# Nanobody mutations against an Ltp family lipoprotein

The starting design was a 116-residue nanobody (VHH) directed at an Ltp family lipoprotein from Corynebacterium casei. It had no reliable modelled position on the target, so no contacts could be assigned to its residues. All structures and binding outcomes here came from computation, not experiment.

Target sequence: MVIVIAGAFGFSLTQDATVEDNINDGASGIVDEVNDNINIMGASSDGEAALAYAREKLDVSHYSESQLREELVNEYGEVYTEDAADYALNNIDADWNAEALEAAESYIRHSHYSYDGLIHQLSSPSSNDYTAWQARYAADNVDADWYAEALEAADSYWSNQNIDLTPEELRDLLTSDTIGRFTGDQVDRALEDLGIAD

Starting nanobody: QVQLVESGGGLVQPRGSLRLSCAASGFTVDLYIMSWYRQAPGKEREMVSTITGVGGFINYSDSVKGRFTISRDNAKNTVYLHMNSLKPEDTAVYYCNARLLNLNPWGQGTQVTVSS

The two are predicted to dock like this:
């Protein structure tokens, strides 16, 4: 499983040329006309160039607003002024809750997150840096069974022949701030259901 | 039996990109805390990025935040470091590390050189 973290500094999702090509054949002329207009305006405005770049990044990645701003002003990439970045972010008309939810869906597809663990990942300044509100919205709306995630996480560690854990060590890992952030009740139930005694 | 093998290092121009790979055997990468470290000549080894096990949390050092991305591919049992906007200060030997309880294996390292 490859985790493509949409807001992590411009790493893009693979574009599906077949589906997009079929949809875009009729829209190809429109896209070309828009691109021509952007090129003309880009010669006259840093803000419009930053907006066009920001839109392109959101099409292929799941950025938070904070990450997108960093991408715009990052001196090691495409470098726009703070004013141009402000213009772009004020005009991009993005649904940041929807972006956070798409990121949450990707996390759930590729690992076993607790509710609190997912919120922490989405809102961490060193990761996606969504607002606390956006991260909670995503965790509340993603299609996940949080107990099932705890059960599968416990089973993954317990069944691994190269990891020699006691039940207490497994409980500690799954409830830890650094690994699982599952609740004690979820982990206790998971261990009982797996026949892992205490 | 736990083994980590880095690859993908090399010589790259400033502002270039490079992808490092860390192939693991003897364990699954989604159960360990997986990290990239680097050591420049004359400097101490420093953390670059970490992705934790199940429930995976990702952290970056301030010096690479915004430019580097860690990811993992469980099907290939491999962790990646995608490095963009490279600069001469990124020149170092890059090491993969895995940690769980008392286990703390390291890879042999792969050289990244960003030249002018």
């Amino acid at each position: 499983m490859v985790i493509v973290i949409a807001g992590a500094f411009g790493f893009s999702l693979t574009q599906d040329a077949t589906v997009e090509d079929n949809i875009n054949d009729g829209a190809s002329g429109i896209v070309d006309e828009v691109n021509d207009n952007i090129n003309i305006m880009g010669a006259s405005s840093d803000g419009e160039a930053a907006l066009a770049y920001a839109r392109e990044k959101l099409d292929v990645s799941h950025y938070s607003e904070s990450q997108l701003r960093e991408e715009l002003v990052n001196e090691y990439g495409e470098v726009y002024t703070e004013d141009a970045a402000d213009y772009a972010l004020n005009n991009i008309d993005a649904d940041w809750n929807a972006e956070a939810l798409e990121a949450a869906e990707s996390y759930i597809r590729h690992s076993h997150y607790s509710y609190d663990g997912l919120i922490h990942q989405l809102s961490s300044p060193s990761s996606n840096d969504y607002t606390a509100w956006q991260a909670r919205y995503a965790a509340d709306n993603v299609d996940a069974d949080w107990y099932a995630e705890a059960l599968e996480a416990a089973d993954s560690y317990w069944s691994n022949q190269n990891i020699d854990l006691t039940p207490e060590e497994l409980r500690d890992l799954l409830t830890s701030d650094t690994i699982g952030r599952f609740t004690g009740d979820q982990v206790d139930r998971a261990l009982e259901d797996l026949g892992i005694a205490d | 039996q736990v083994q980590l093998v880095e690859s993908g290092g090399g010589l790259v121009q400033p502002r270039g990109s490079l992808r490092l790979s860390c192939a693991a055997s003897g364990f699954t990468v989604d159960l360990y805390i997986m990290s990239w470290y680097r050591q420049a000549p004359g400097k101490e080894r420093e953390m670059v990025s970490t992705i934790t096990g199940v429930g995976g949390f990702i952290n970056y050092s301030d010096s690479v935040k915004g430019r580097f991305t860690i990811s993992r591919d469980n099907a290939k049992n491999t962790v990646y470091l995608h490095m963009n906007s490279l600069k001469p200060e990124d020149t170092a030997v890059y090491y993969c590390n895995a940690r769980l309880l008392n286990l703390n294996p390291w890879g042999q390292g792969t050289q990244v050189t960003v030249s002018s």

Residues are numbered sequentially along each chain, not by an antibody scheme. Each variant was made from, and compared with, the best design so far, called the template. All mutations were in the nanobody.

## Positions across the binding loops

G27-side CDR1 and CDR2 were mutated together in F27G/G55R, which removed an aromatic ring from the first loop and added a long, positive side chain to the second. The variant was predicted to grip the target less firmly than the template. It had no reliable placement either, so contacts could not explain the decline.

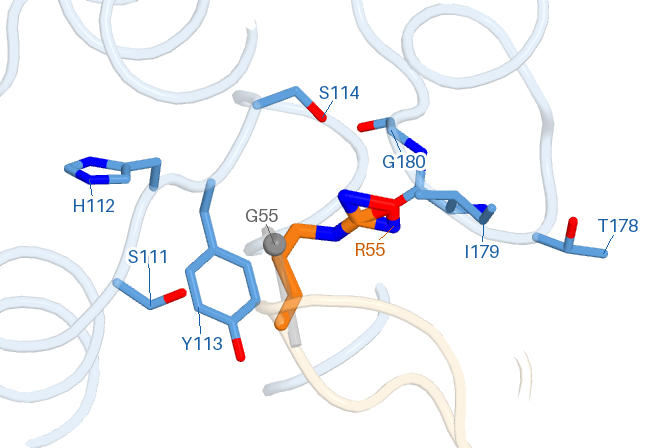
G55R with target S111, H112, Y113 and I179; in close-ups the old side chain is gray, the new one orange and the target's residues blue. Throughout, dashed lines are the polar contacts of just the one model drawn; the text follows the consensus of the predictions, so the two can differ.

T28P/G53L put a proline in CDR1 and a leucine in place of a CDR2 glycine. Predicted binding worsened, and the position on the target stayed uncertain. Both mutations restrict the backbone, which may have disfavored useful loop shapes.

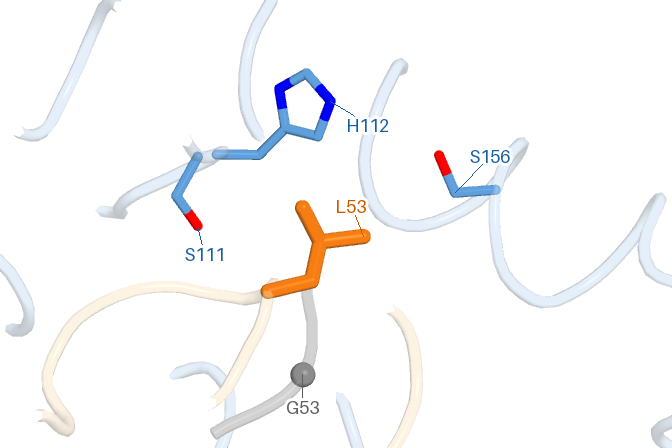
G53L with target S111, H112 and S156, the old binder laid onto the new pose.

L100F/L103I exchanged two CDR3 leucines for other hydrophobic residues, one aromatic and one branched near the backbone. The binder was then expected to hold on more loosely than the template. Reshaping these side chains produced no dependable binding mode.

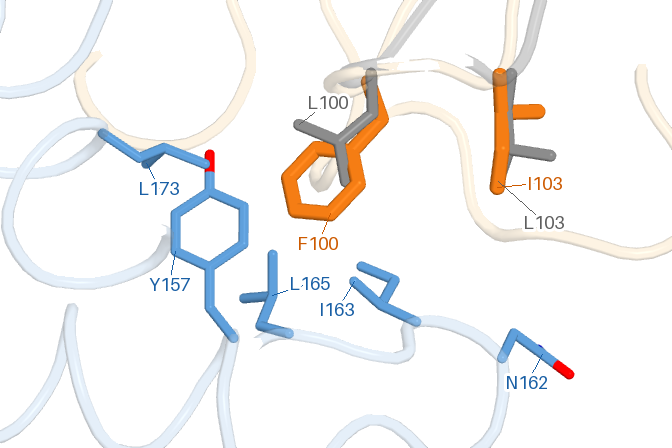
L100F/L103I with target Y157, I163, L165 and L173.

G56S/L100V added a small polar group to CDR2 and shortened a CDR3 side chain. This yielded a weaker predicted grip, with no settled placement to show why.

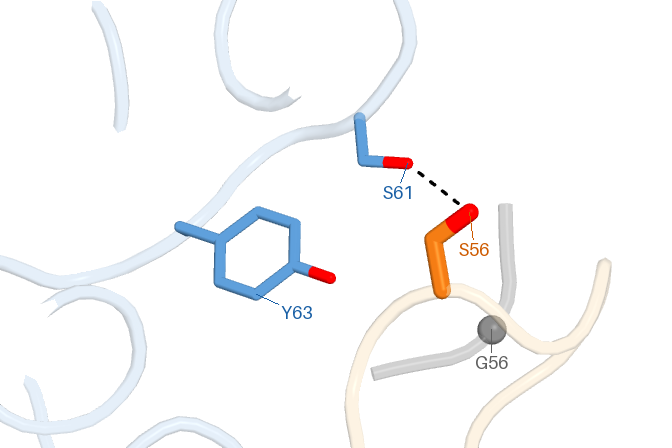
G56S with target S61 and Y63, the old binder laid onto the new pose.

## CDR1 and its neighboring loops

L31W/F57Q enlarged a CDR1 leucine to tryptophan and replaced a CDR2 phenyl ring with a polar amide. Modelled binding worsened. The docking remained ambiguous, leaving open which mutation was responsible.

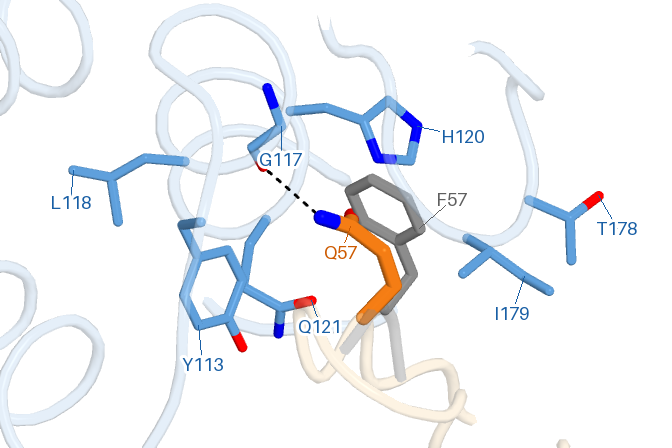
F57Q with target Y113, H120, Q121 and I179.

Y32R/G53R placed an arginine in each of CDR1 and CDR2. Afterward the predicted hold was looser than the template's. The target is rich in acidic residues, but the added positive charge did not give the binder a definite site.

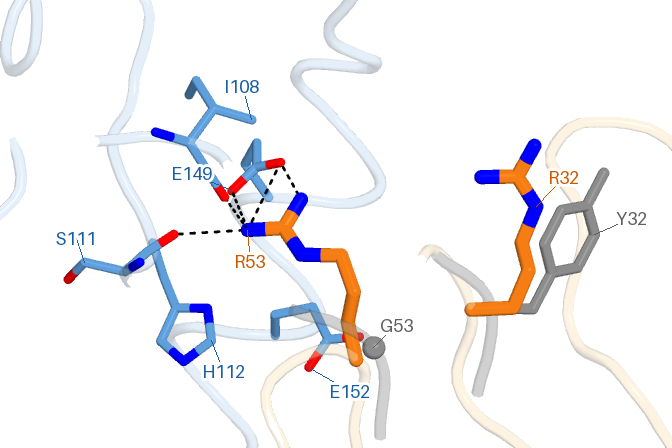
G53R/Y32R with target H112, E149 and E152, the old binder laid onto the new pose.

I33W/G56M added hydrophobic bulk to the same two loops. The resulting binder was computed to grip less firmly and still lacked a trustworthy position. Extra nonpolar surface was evidently not enough in this combination.

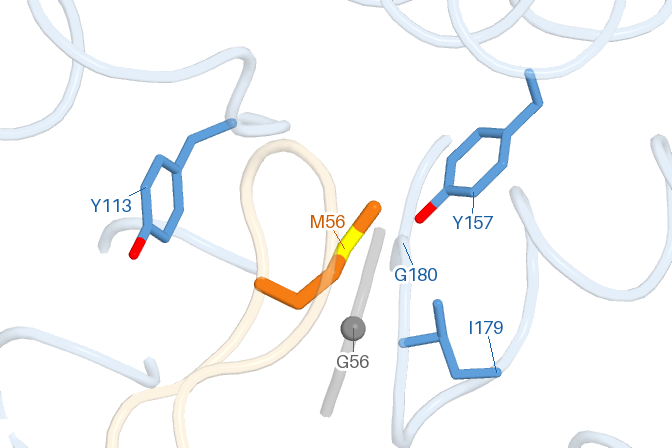
G56M with target Y113, Y157 and I179.

G26S/G53F replaced a CDR1 glycine with serine and a CDR2 glycine with phenylalanine. Predicted binding declined, and no clear interface emerged. Leucine, arginine and phenylalanine at position 53 had now all appeared in poorer variants, though always alongside another mutation.

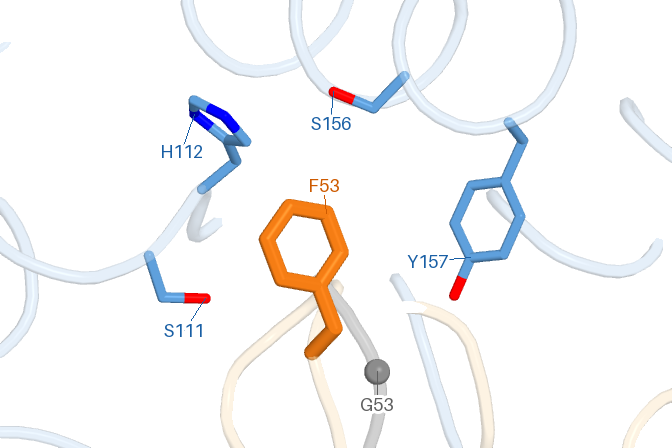
G53F with target S111, H112, S156 and Y157, the old binder laid onto the new pose.

I33K/F57E turned hydrophobic residues in CDR1 and CDR2 into opposite charges. The binder was expected to hold the target more loosely than the template did. Charged groups are costly to bury, a possible reason that the unresolved placement could not confirm.

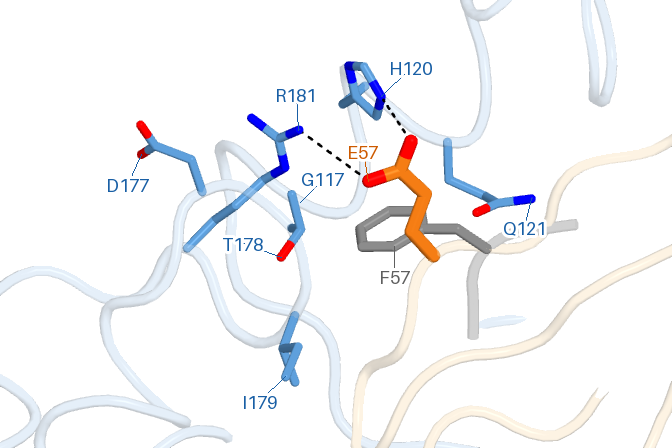
F57E with target H120, Q121, I179 and R181.

L31Y/I33K combined the same lysine with a nearby tyrosine, both in CDR1. This gave a less firm predicted grip, again without a credible binding mode. Lysine at 33 was common to both poorer variants but was never tested alone.

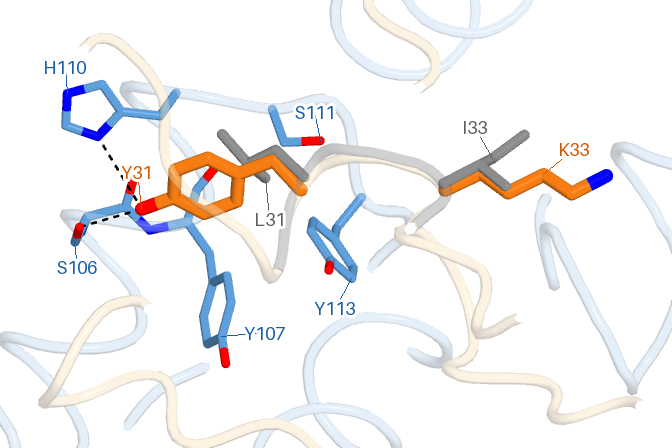
L31Y/I33K with target Y107, H110, S111 and Y113, the old binder laid onto the new pose.

L31K/L101I charged a CDR1 position and shifted the branch point of a CDR3 side chain. Computed binding worsened, with no dependable contacts to account for it. The starting design remained the template.

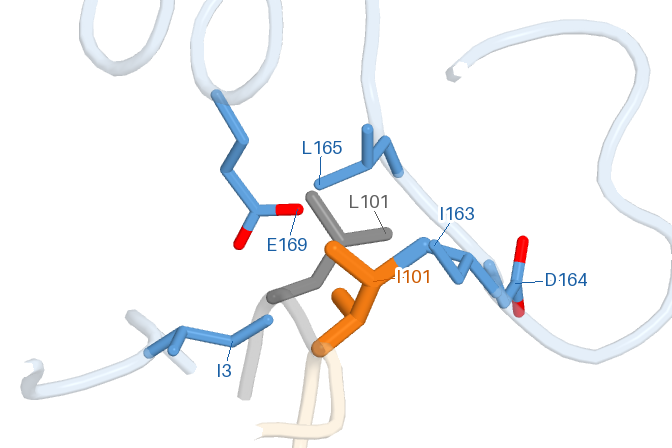
L101I with target I163, L165 and E169, the old binder laid onto the new pose.

## The CDR2 backbone and side chains

G56Y/N59Y put tyrosines at two CDR2 positions that had no assignable partners in the template. The binder was then predicted to hold on far more tightly, and this variant became the template.

The nanobody now had a defined position. Its Y56 lay against target Y107, in a helix, and S111, in the following loop, and made a backbone hydrogen bond to target Y113. Its Y59 only grazed target H120 and S126. Tyrosine offers a broad ring with a polar tip, which plausibly suited this mix of aromatic and polar residues. Y56 had the fuller contacts, but the gain could only be credited to the pair.

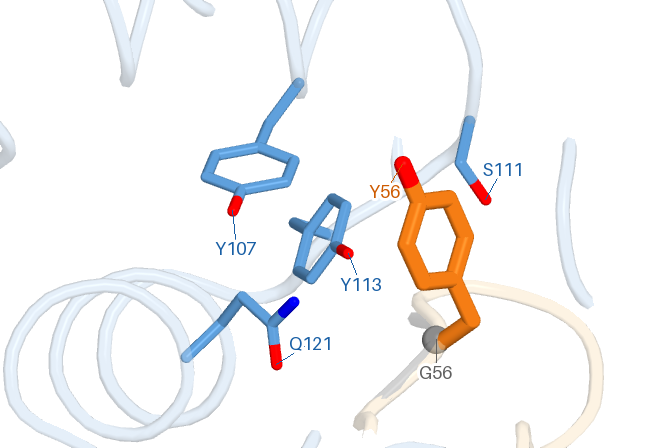
G56Y with target Y107, S111, Y113 and Q121.

G55L/I58D changed two CDR2 residues that made backbone hydrogen bonds, G55 to target S111 and I58 to target Q121. The variant was predicted to grip far less firmly than the template and was set aside. The defined placement was lost. Although backbone bonds do not require a particular side chain, leucine may have crowded a close approach that glycine allowed, or aspartate may have brought charge where a nonpolar group fitted better.

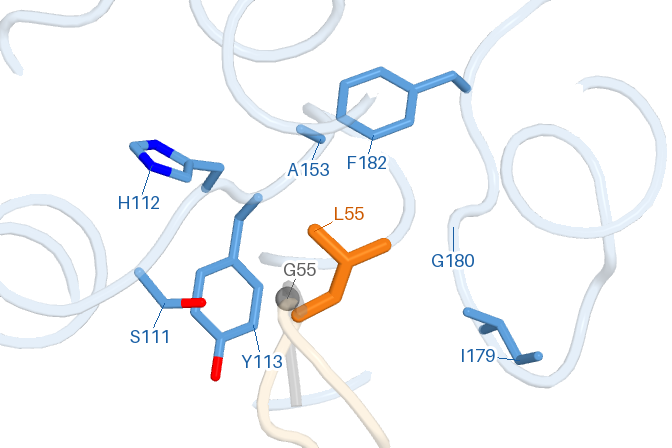
G55L with target S111, H112, Y113 and I179.

## CDR1 and CDR3 beside target I163 and E169

Y32W/L101V enlarged CDR1 Y32, which rested against target I163, and shortened CDR3 L101, which touched target L165 and E169. Predicted binding improved, and both mutations were carried forward into the new template.

W32 only brushed target I163, while V101 kept the contact with target E169 but not L165. Elsewhere, the binder's T52 gained packing against target T178. The thinner contacts at the mutated positions did not explain the improvement. The pair may instead have let CDR2 settle better.

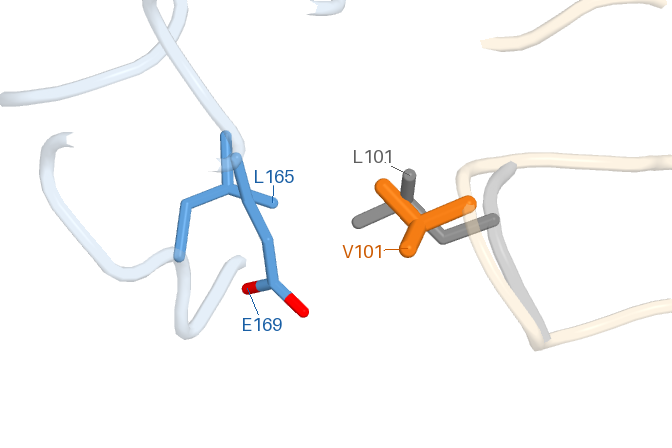
L101V with target L165 and E169.

## CDR2 against the target's helices and loops

Y56R/Y59L replaced both introduced tyrosines. In the template, Y56 met target Y107 and S111 and bonded through the backbone to target Y113, while Y59 by now formed a hydrogen bond to target H120. After these mutations the predicted hold was far looser, and the binder could no longer be placed reliably. Leucine has no side-chain hydrogen-bonding group, and flexible, charged arginine probably substituted poorly for a ring. Either change could have caused the loss.

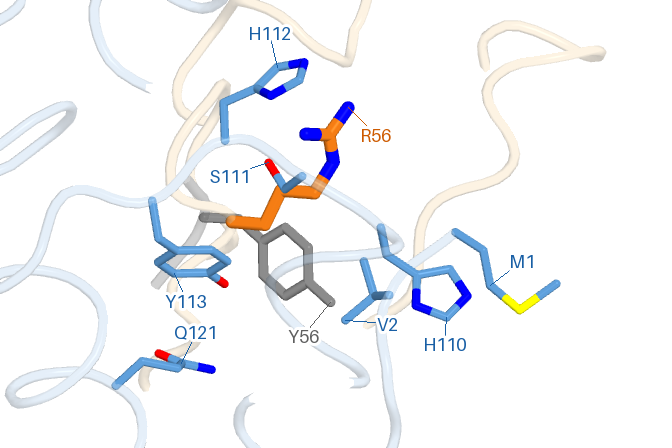
Y56R with target S111, H112, Y113 and Q121, the variant laid onto the earlier design's pose.

T52L/F57Y altered T52, which lay against target T178 and hydrogen-bonded to its backbone, and F57, which nestled among target Y113, G117, H120, Q121, T178, I179 and R181. This yielded a far weaker predicted grip and no dependable binding mode. Leucine lacks threonine's hydroxyl, while tyrosine added one to a closely surrounded ring. A lost bond, a crowded pocket or both could have been responsible.

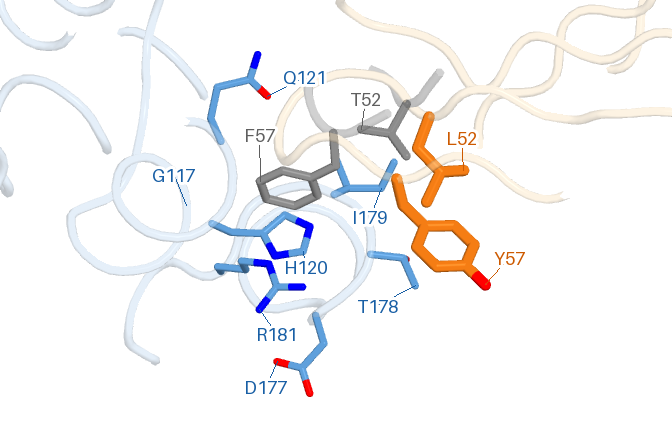
F57Y/T52L with target G117, H120, Q121, T178 and I179.

Y56E/F57H replaced the ring beside target Y107 and S111 with an acid, and the ring in the pocket with a smaller, more polar one. Modelled binding worsened greatly.

The binder shifted on the target. E56 made backbone hydrogen bonds to target Y113 and Q121 but lost the tyrosine's packing. H57 still touched target Y113, G117, H120 and Q121, and hydrogen-bonded to Q121, but no longer reached target T178, I179 or R181. The binder's T52 also lost its hold on target T178. The new polar bonds apparently did not make up for the lost packing and the release of that loop.

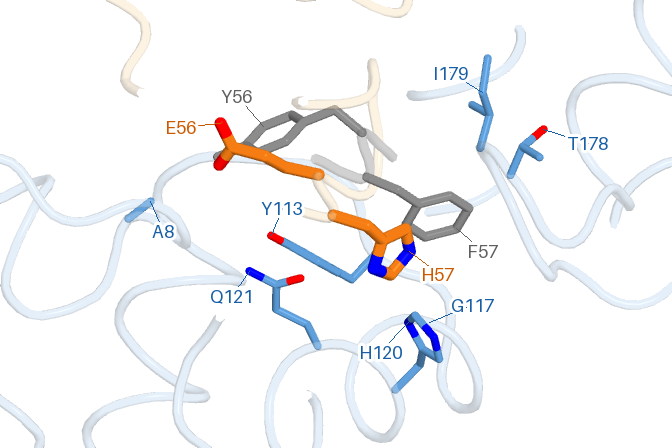
F57H/Y56E with target Y113, H120, Q121, T178 and I179.

I51T/Y56R made I51, which touched target V2, smaller and more polar, and put arginine in place of the tyrosine beside target Y107, S111 and Y113. The binder was expected to hold on far more loosely than the template, and its position became uncertain. Both variants carrying Y56R had lost their placement, which pointed toward the arginine, although weaker hydrophobic contact with target V2 may also have contributed here.

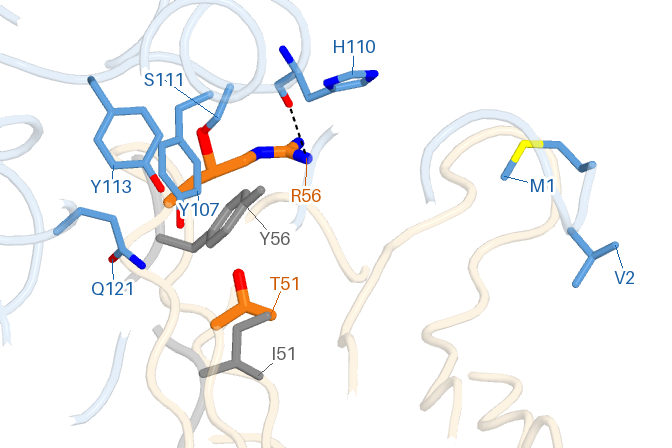
Y56R/I51T with target V2, Y107, S111 and Y113.

## The whole interface

The best design overall carried Y32W/G56Y/N59Y/L101V. It was predicted to bind far better than the starting nanobody, with a confidently modelled interface.

Final nanobody: QVQLVESGGGLVQPRGSLRLSCAASGFTVDLWIMSWYRQAPGKEREMVSTITGVGYFIYYSDSVKGRFTISRDNAKNTVYLHMNSLKPEDTAVYYCNARLVNLNPWGQGTQVTVSS

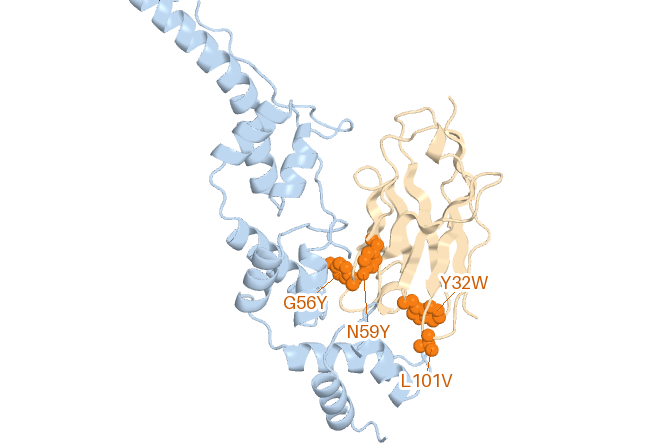
The whole final complex, with the target pale blue, the binder pale orange and the side chains that differ from the start as orange spheres.

## What this target wants from a binder

The predictions favored an interface centered on CDR2, with aromatic side chains at binder positions 56, 57 and 59. Tyrosine at 56 covered target Y107 and S111, and tyrosine at 59 hydrogen-bonded to target H120. Phenylalanine at 57 bridged the target helix bearing G117, H120 and Q121 and the loop bearing T178, I179 and R181.

Around these rings, the favored design kept a small hydroxyl-bearing residue at 52 for target T178, glycine at 55 beside target S111, and isoleucines at 51 and 58 against target V2. The binder's V54 met target H112, A153 and Y157. Backbone hydrogen bonds ran along this stretch, so loop shape probably mattered as well as side-chain chemistry.

The flanking loops supplied mostly aliphatic side chains: L31 against target S156, Y157, N160 and I163, I33 against target I179, L100 against target I163 and L173, and V101 against target E169. Tryptophan at 32 was favored together with that valine, despite little direct contact. In the framework, which was never mutated, Y60 and K65 bonded to target S126 and P125, while R67, S85 and K87 gathered around target Y76.

Since every mutation came paired with another, these preferences remain inferences. The predictions argued against charge at 56 or 58, bulk at 55, more polar replacements at 51 or 57, and leucine in place of the hydrogen-bonding side chains at 52 and 59. Despite the target's acidity, no variant that added arginine or lysine was predicted to bind better.